# Substitutions in a nanobody designed against a YkgJ family cysteine cluster protein

The target is a YkgJ family cysteine cluster protein from the TACK group.

Target sequence: MTSLNVILPDSGFRCRQCGVCCKSSPPDISFREQEKIEAKGFAGFLEDPNDFSNRAIRRKRDGSCVFFTEENTCQIHDVKPSICRLEPFVIKDIDFKGNRILLALNSLAVKNCKGLCRGKMDASEDITRAAQTIVEDSMEIIAAKMGLPVGDRRVVSLTRKLLCL

Starting nanobody, numbered sequentially along the chain: QVQLQESGGGLVQPGGSLRLSCAASGRIDGRYLASWFRQAPGKEREFVATAHWSGSETFYADSVQGRFTVSRDNAKNTVYLQMNSLKPEDTAVYYCAILGTGPGGGYLDYWGQGTQVTVSS

Predicted starting complex, target first:
């Protein structure tokens, strides 16, 4: 399967480490993402390590991500999960016939993200790869569980329902 | 934890109908698919139908499209498979499954024990 082209919104972005995205819902992470975080020396960061139906990163008592520091930094910034790498963007639509993933800014980011700017999109390669990984992994998982080919219209439709606005 | 209990299987003549039920205990939301699979003797388990647990989207295997309908009753926390115009080829053990679709396959799948459907003269 050829990698999907990612269409970024017409905006500039440079993360100012304002912390807004780290204070929202903690991400569910894959086993591969867990392995990467563990390789950095971290442990005990899943909400319920014995309940495989809940793969979210644990929250502190104030609701923020366990890796978010009082200095507004992420302890695992260099190995952030793909969902975190996609912030402040969300997947708006997936056009499989046109070989495209369409991103949009989430509504919280439009109001609150201090990294939105005019001009160049910093980390566009990283954002692009995160979007591709999220879509491709979800399709593979759904296809495998359904016993269907990755390109099957039902796998495609369920992937869109799972991921898109 | 989610536990699943299928019921409604049995013996039926070709052209007949059956309604399978899958009662779920525990809470099921957003990232799960409520699905039916079947396995005939000597064959691999195959997809039959699915519904997104929190939405109305439904999908069917090509072999059952137009004959089978998946539905749900939120008050009873139950998923149904209405099987019409049954054929001998539909003979199988039918399994209810609640499939996790979270990142990297991290969410657990839950499976029922299965209920036998036999379509024969």
């Amino acid at each position: 399967m050829t990698s999907l082209n990612v269409i970024l919104p017409d905006s500039g972005f440079r993360c100012r480490q304002c912390g807004v995205c780290c204070k929202s819902s903690p991400p569910d992470i894959s086993f591969r993402e867990q392995e990467k975080i563990e390789a950095k020396g971290f442990a005990g960061f899943l909400e319920d390590p014995n309940d495989f139906s809940n793969r979210a990163i644990r929250r502190k008592r104030d609701g923020s991500c366990v890796f978010f520091t009082e200095e507004n930094t992420c302890q695992i910034h260099d190995v952030k999960p793909s969902i975190c790498r996609l912030e402040p963007f969300v997947i708006k639509d997936i056009d499989f016939k046109g070989n495209r993933i369409l991103l949009a800014l989430n509504s919280l980011a439009v109001k609150n993200c201090k990294g939105l700017c005019r001009g160049k999109m910093d980390a566009s390669e990283d954002i692009t790869r995160a979007a591709q990984t999220i879509v491709e992994d979800s399709m593979e998982i759904i296809a495998a569980k359904m016993g269907l080919p990755v390109g099957d219209r039902r796998v495609v439709s369920l992937t869109r329902k799972l991921l898109c606005l | 934890q989610v536990q699943l209990q299928e019921s409604g299987g049995g013996l039926v003549q070709p052209g007949g109908s059956l309604r399978l039920s899958c009662a779920a205990s525990g809470r099921i939301d957003g990232r799960y698919l409520a699905s039916w699979f079947r396995q005939a003797p000597g064959k691999e388990r195959e997809f039959v139908a699915t519904a997104h647990w929190s939405g109305s989207e439904t999908f069917y295997a090509d072999s059952v499209q137009g004959r089978f309908t998946v539905s749900r009753d939120n008050a009873k926390n139950t998923v149904y498979l209405q099987m019409n115009s049954l054929k001998p080829e539909d003979t199988a053990v039918y399994y209810c499954a609640i499939l996790g679709t979270g990142p990297g396959g991290g969410y657990l799948d839950y499976w029922g024990q299965g209920t036998q459907v036999t379509v024969s003269s």

All structures and effects on binding described here come from computational prediction, and none has been measured in the laboratory.

## Round 1: G104S + L108R

G104S + L108R scores above the starting design. In CDR3, L108 only grazes the target, whereas R108 forms a salt bridge with target D51 and rests against target S53 and N54. S104 adds faint contacts with target I83, I134 and L163. Arginine plausibly suits the polar, acidic target loop better than leucine, although its effect is not isolated. Both substitutions enter the template, the running best on which each round builds.

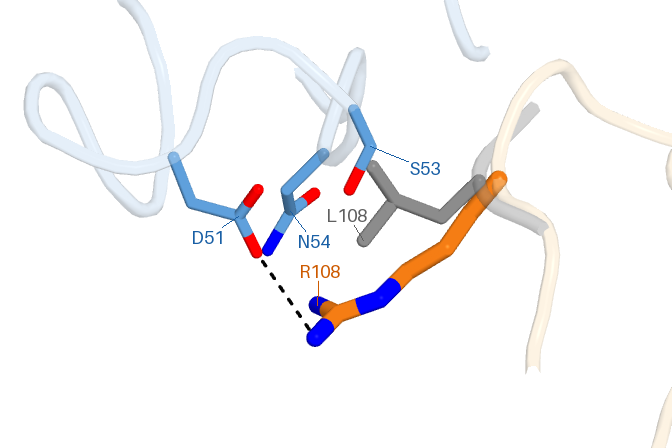
L108R near target D51, S53 and N54, with the old binder overlaid on the new pose (old side chain gray, new orange, target blue). In every panel, a dashed line is a polar contact in that particular model; the text goes by what most predictions agree on, which may be fewer bonds.

## Round 2: G105R + Y107H

G105R + Y107H gives a predicted loss. Unlike the glycine it replaces, R105 reaches the target, pairing with its E87 and hydrogen bonding to its backbone at C21 and S25. However, Y107 had a backbone hydrogen bond to target D28 and lay against target D28, I29, S30, R55 and I141, while H107 only brushes D28. The lost packing may outweigh the new polar contacts. The template is unchanged.

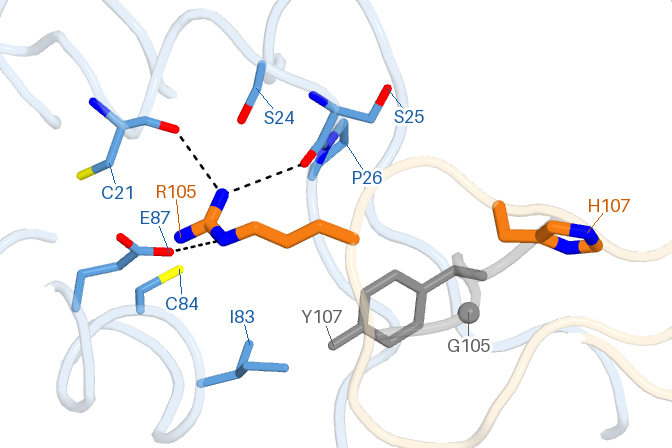
Y107H and G105R with target C21, S25 and E87, the old binder overlaid on the new pose.

## Round 3: H52P + G105R

H52P + G105R is a better predicted binder and becomes the template. In CDR2, P52 keeps the histidine's packing against target K161 but gives up its hydrogen bond to that backbone and its contact with target L162. Its neighbours appear to compensate: binder W53 settles against both residues, and binder S54 gains a backbone hydrogen bond to target K161. R105 here only skims target D28, so a reshaped CDR2 is a plausible but unproven explanation.

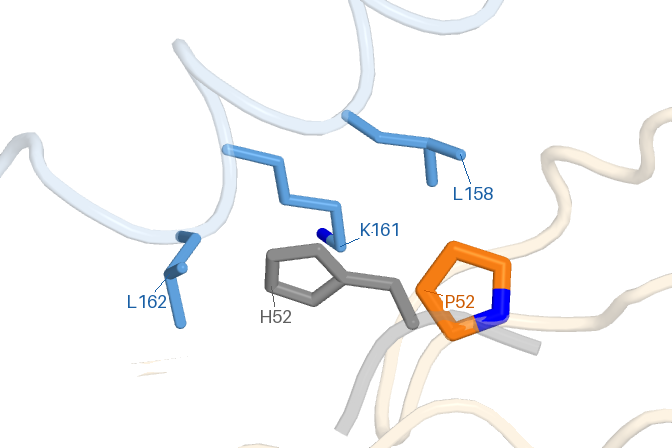
H52P beside target L158, K161 and L162.

## Round 4: P103Y + Y107H

Predicted affinity is higher with P103Y + Y107H. P103 made a main-chain hydrogen bond with target D28; Y103 lies against target I83, I134 and D137 and hydrogen bonds to D137, while binder S104 picks up a backbone bond to target D28. A ring with a hydroxyl seems well matched to this partly hydrophobic, partly acidic patch. Y107 had already lost its close contacts, which may explain why histidine is now tolerated. Both substitutions are carried forward.

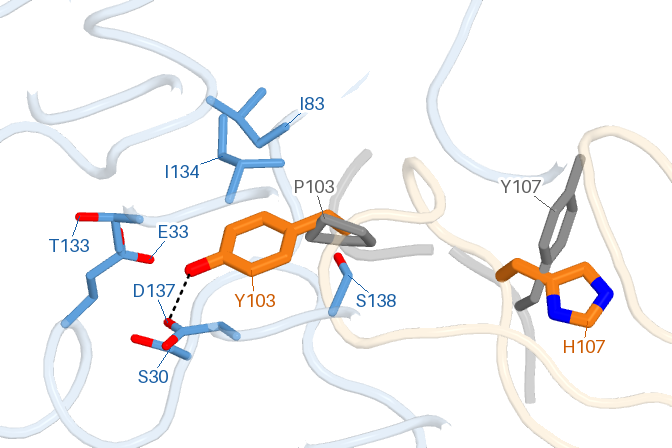
P103Y and Y107H with target I83, I134 and D137.

## Round 5: G30S + Y103P

G30S + Y103P scores below the template and is dropped. P103 still meets target I134 and D137 but lacks the tyrosine's hydrogen bond and its reach to target I83. In CDR1, S30 gains a marginal contact with target L162, while binder R31 loses hydrogen bonds to the target backbone at L162 and C164. Either disturbance could account for the result.

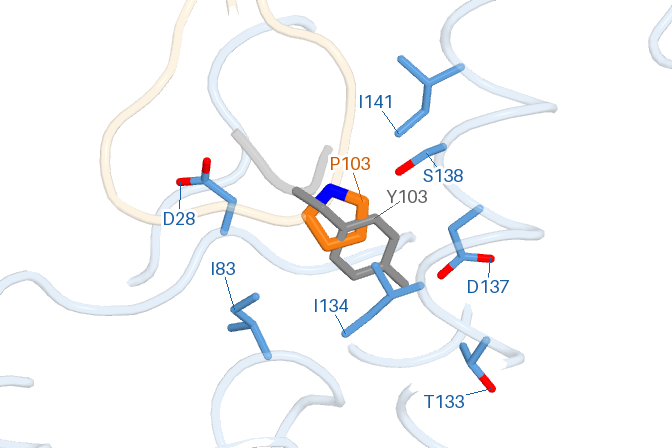
Y103P near target I83, I134 and D137.

## Round 6: S104N + D109F

S104N + D109F brings a large predicted loss and is not kept. In the template, S104 makes a backbone hydrogen bond to target D28, and D109 makes one to target S53 alongside a salt bridge with target K145. Phenylalanine cannot supply that charge pairing, which is a possible cause. The variant cannot be placed reliably on the target, so its contacts are unknown.

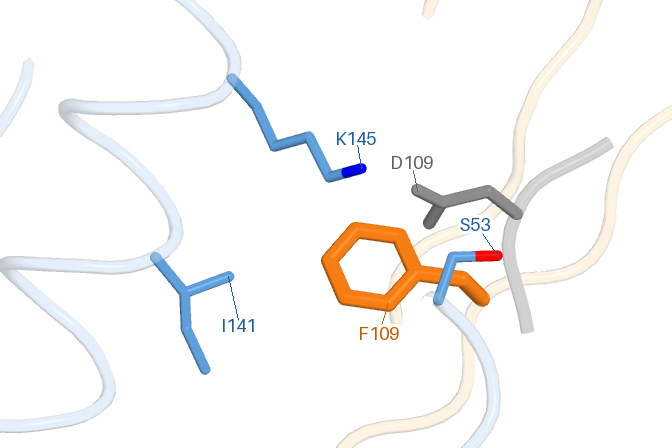
D109F with target S53, I141 and K145.

## Round 7: Y103P + R105G

Y103P + R105G, which restores two starting residues, is a poorer predicted binder. The tyrosine's packing and its hydrogen bond to target D137 give way to glancing contacts. G105 lacks both the salt bridge with target E87 and the backbone bond to target D28 that R105 makes in the current template. CDR3 appears to benefit from at least one of these larger side chains, and both stay.

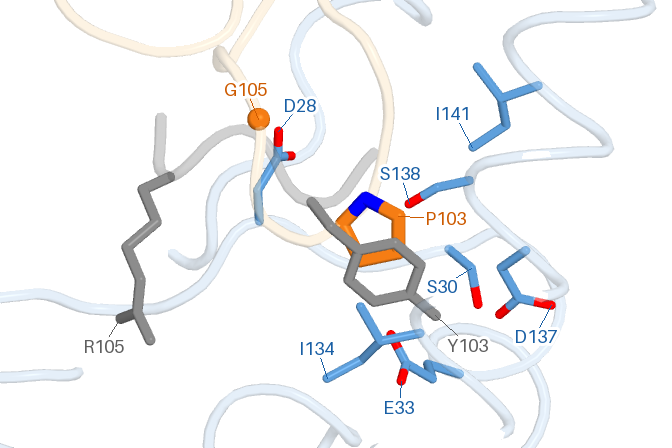
Y103P and R105G with target D28, I134, D137 and I141.

## Round 8: G102I + D109Y

G102I + D109Y scores far below the template, which is retained. G102 sits close to target D28, I29, R55 and I141, where a branched side chain may not fit, and tyrosine at 109 removes the charge that pairs with target K145. The prediction yields no dependable arrangement of the complex, leaving both explanations open.

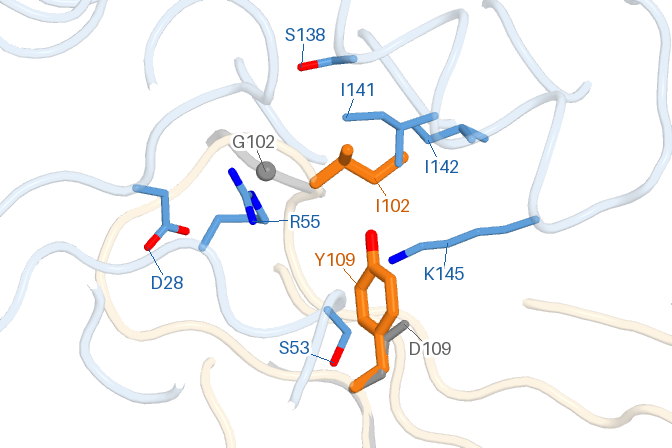
D109Y and G102I overlaid on the template's pose, with target D28, R55, I141 and K145.

## Round 9: S54V + Y103W

Predicted affinity is much lower with S54V + Y103W, and neither is adopted. V54 loses the serine's backbone hydrogen bond to target K161. W103 covers more of the target than tyrosine, extending to its S30, E33, S138 and I141, but makes no hydrogen bond to its D137. Binder S104 and R105 also lose their backbone bonds to target D28. The broader packing apparently fails to make up for the missing polar contacts.

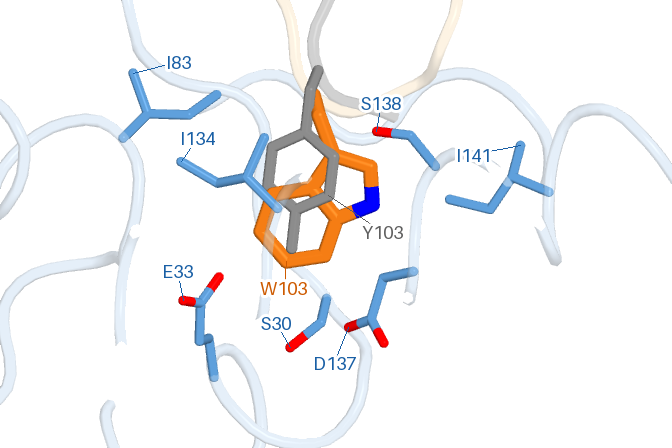
Y103W among target E33, I83, I134, D137 and I141.

## Round 10: R31Y + R108N

R31Y + R108N is a far poorer predicted binder and is set aside. R31 hydrogen bonds to the backbone of target L162, L163 and C164, whereas Y31 merely grazes L162. N108 hydrogen bonds to target N54 but forfeits the arginine's salt bridge with target D51. Both substitutions remove a positive group from oxygen partners, and either may be costly.

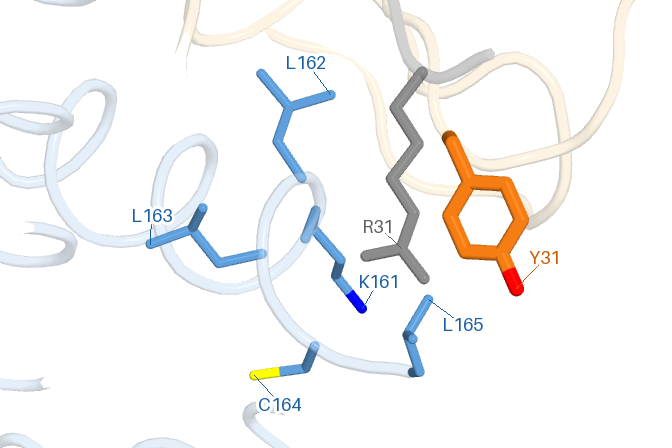
R31Y beside target L162, L163 and C164.

## Round 11: Y103F + D109H

A large predicted loss follows Y103F + D109H, so the template stands. Phenylalanine lacks the hydroxyl available to target D137, and histidine lacks the negative charge facing target K145. The modelled placement is too uncertain to show new contacts, and the paired change cannot reveal what the hydroxyl alone is worth.

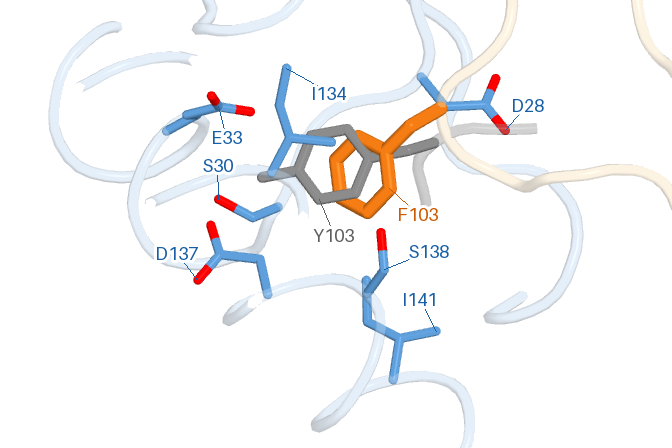
Y103F near target I134, D137 and S138.

## Round 12: R31L + L33V

R31L + L33V scores far below the template and is discarded. L31 has only a faint contact with target L165 in place of the arginine's hydrogen bonds, while V33 still meets target L158 and L162, as leucine did. The binder shifts, and its P52 loses contact with target L158 and K161. Losing R31 seems the likelier cause, though the shorter valine may contribute.

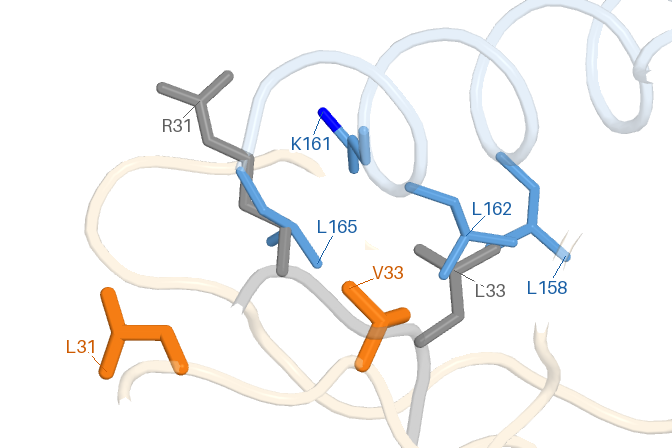
R31L and L33V with target L158, L162 and L165, the old binder overlaid on the new pose.

## Round 13: R31V + W53D

With R31V + W53D, predicted affinity is much lower. V31 rests against target K161, but its side chain cannot donate the arginine's hydrogen bonds. Binder D53, like the tryptophan before it, has little contact with the target. A new salt bridge joins binder E57 to target R153, while that between binder R108 and target D51 disappears. The result is consistent with an anchoring role for R31, and the template is kept.

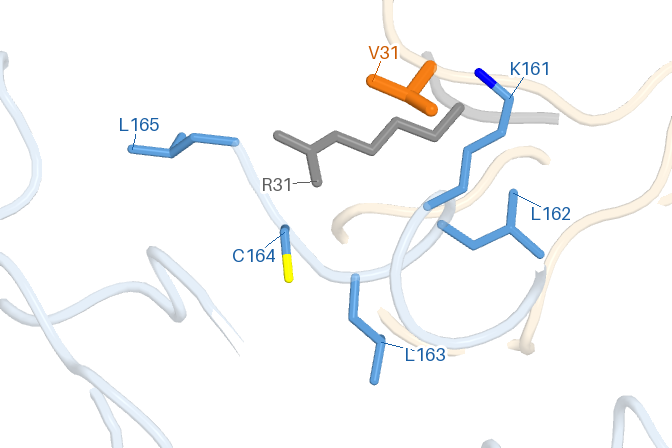
R31V beside target K161, L162 and C164.

## Round 14: G100E + D109Q

G100E + D109Q produces a large predicted loss and is not carried forward. Both positions engage target K145 in the template, G100 through its backbone and D109 through its charge. Placing an acid at 100 does not rescue its removal at 109, perhaps because the loop needs glycine's small size or flexibility. No trustworthy structure is available to check this.

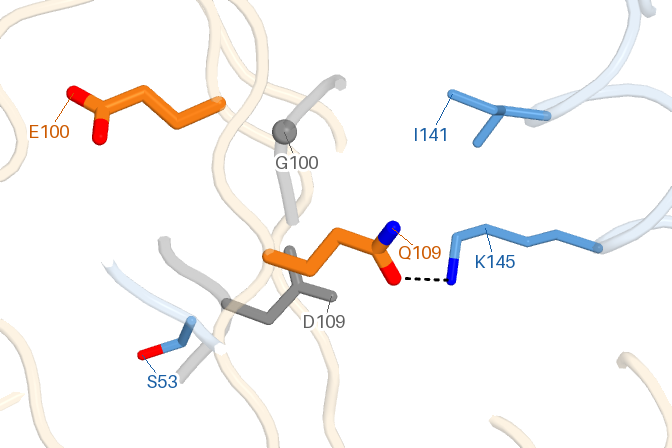
D109Q and G100E with target S53, I141 and K145.

## Round 15: P52E + D109Y

P52E + D109Y is a much poorer predicted binder, leaving the template in place. Glutamate puts a charge where proline lay against target L158 and K161, and tyrosine again removes the acidic partner of target K145. Either could be harmful, but the variant's binding mode is unresolved.

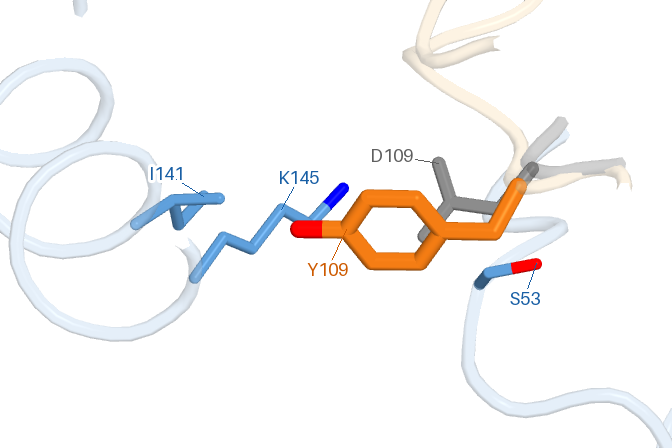
D109Y overlaid on the template's pose, with target S53, I141 and K145.

## Round 16: S104N + D109P

S104N + D109P scores far below the template and is rejected. Proline has neither a charge for target K145 nor a backbone NH, and may also disrupt the bond to target S53. N104 alters a residue that bonds to target D28. These inferences rest on the template's contacts, since the variant has no reliable docked position.

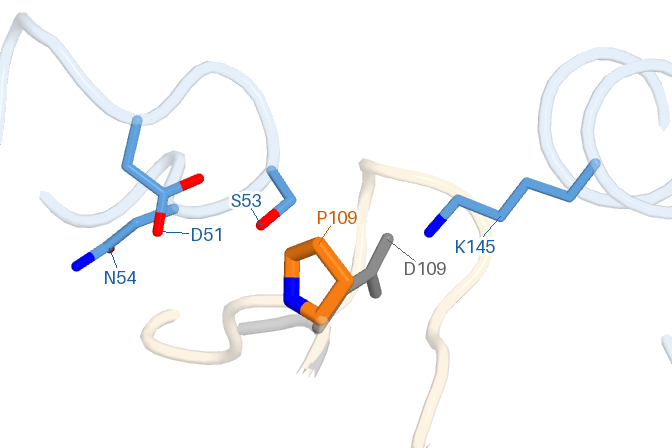
D109P overlaid on the template's pose, with target D51, S53, N54 and K145.

## Round 17: G55I + S104P

G55I + S104P gives a large predicted loss. I55 finds no stable partner, where glycine lightly touched target K161. P104 exchanges the serine's backbone bond to target D28 for packing against target I83 and I134. Binder R105 also loses its bond to target D28, and binder R108 lets go of target D51 and N54, suggesting that proline distorts CDR3. Neither substitution is kept.

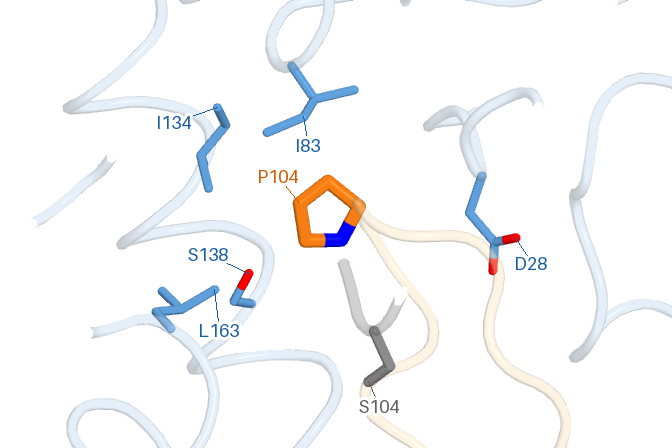
S104P with target D28, I83 and I134, the old binder overlaid on the new pose.

## Final design: H52P + P103Y + G104S + G105R + Y107H + L108R

The best design is the template established in round 4. It scores far above the starting nanobody, and its interface is predicted with moderate confidence.

Final sequence: QVQLQESGGGLVQPGGSLRLSCAASGRIDGRYLASWFRQAPGKEREFVATAPWSGSETFYADSVQGRFTVSRDNAKNTVYLQMNSLKPEDTAVYYCAILGTGYSRGHRDYWGQGTQVTVSS

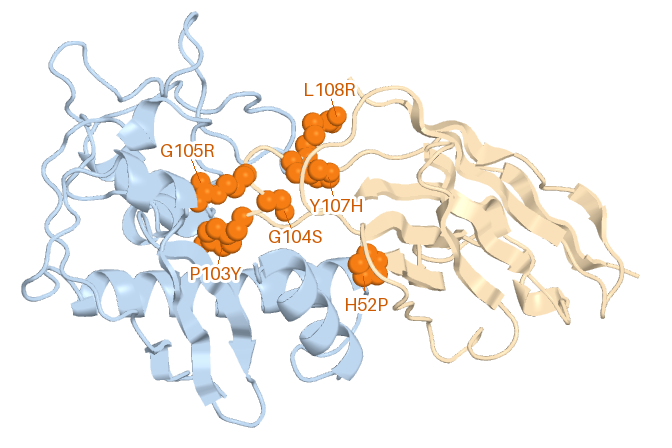
The final complex, with the target pale blue, the binder pale orange and the side chains that differ from the start as orange spheres.

## What the predictions favor against this target

The predictions favor a CDR3 that complements the target's charges: D109 for target K145, R108 for target D51 and R105 for target E87. They also favor tyrosine at 103, combining packing on target I83 and I134 with a hydrogen bond to target D137. Backbone bonds link binder residues 104 to 106 to target D28, and binder G100 to target K145.

At the target's C-terminal end, the preferred design offers R31 as a hydrogen bond donor to the backbone, with L33, P52 and F59 providing nonpolar surface for target L158. Binder F47 meets target M146 and binder D62 pairs with target R154, although neither position is varied.

The changes to avoid are replacing D109, which always accompanies a large predicted loss and an uncertain pose, and putting hydrophobic or aromatic residues at 31. Extra packing at the expense of hydrogen bonds, as in the W103 and P104 variants, is also disfavored. Because every round pairs two substitutions, these preferences for single positions remain inferences.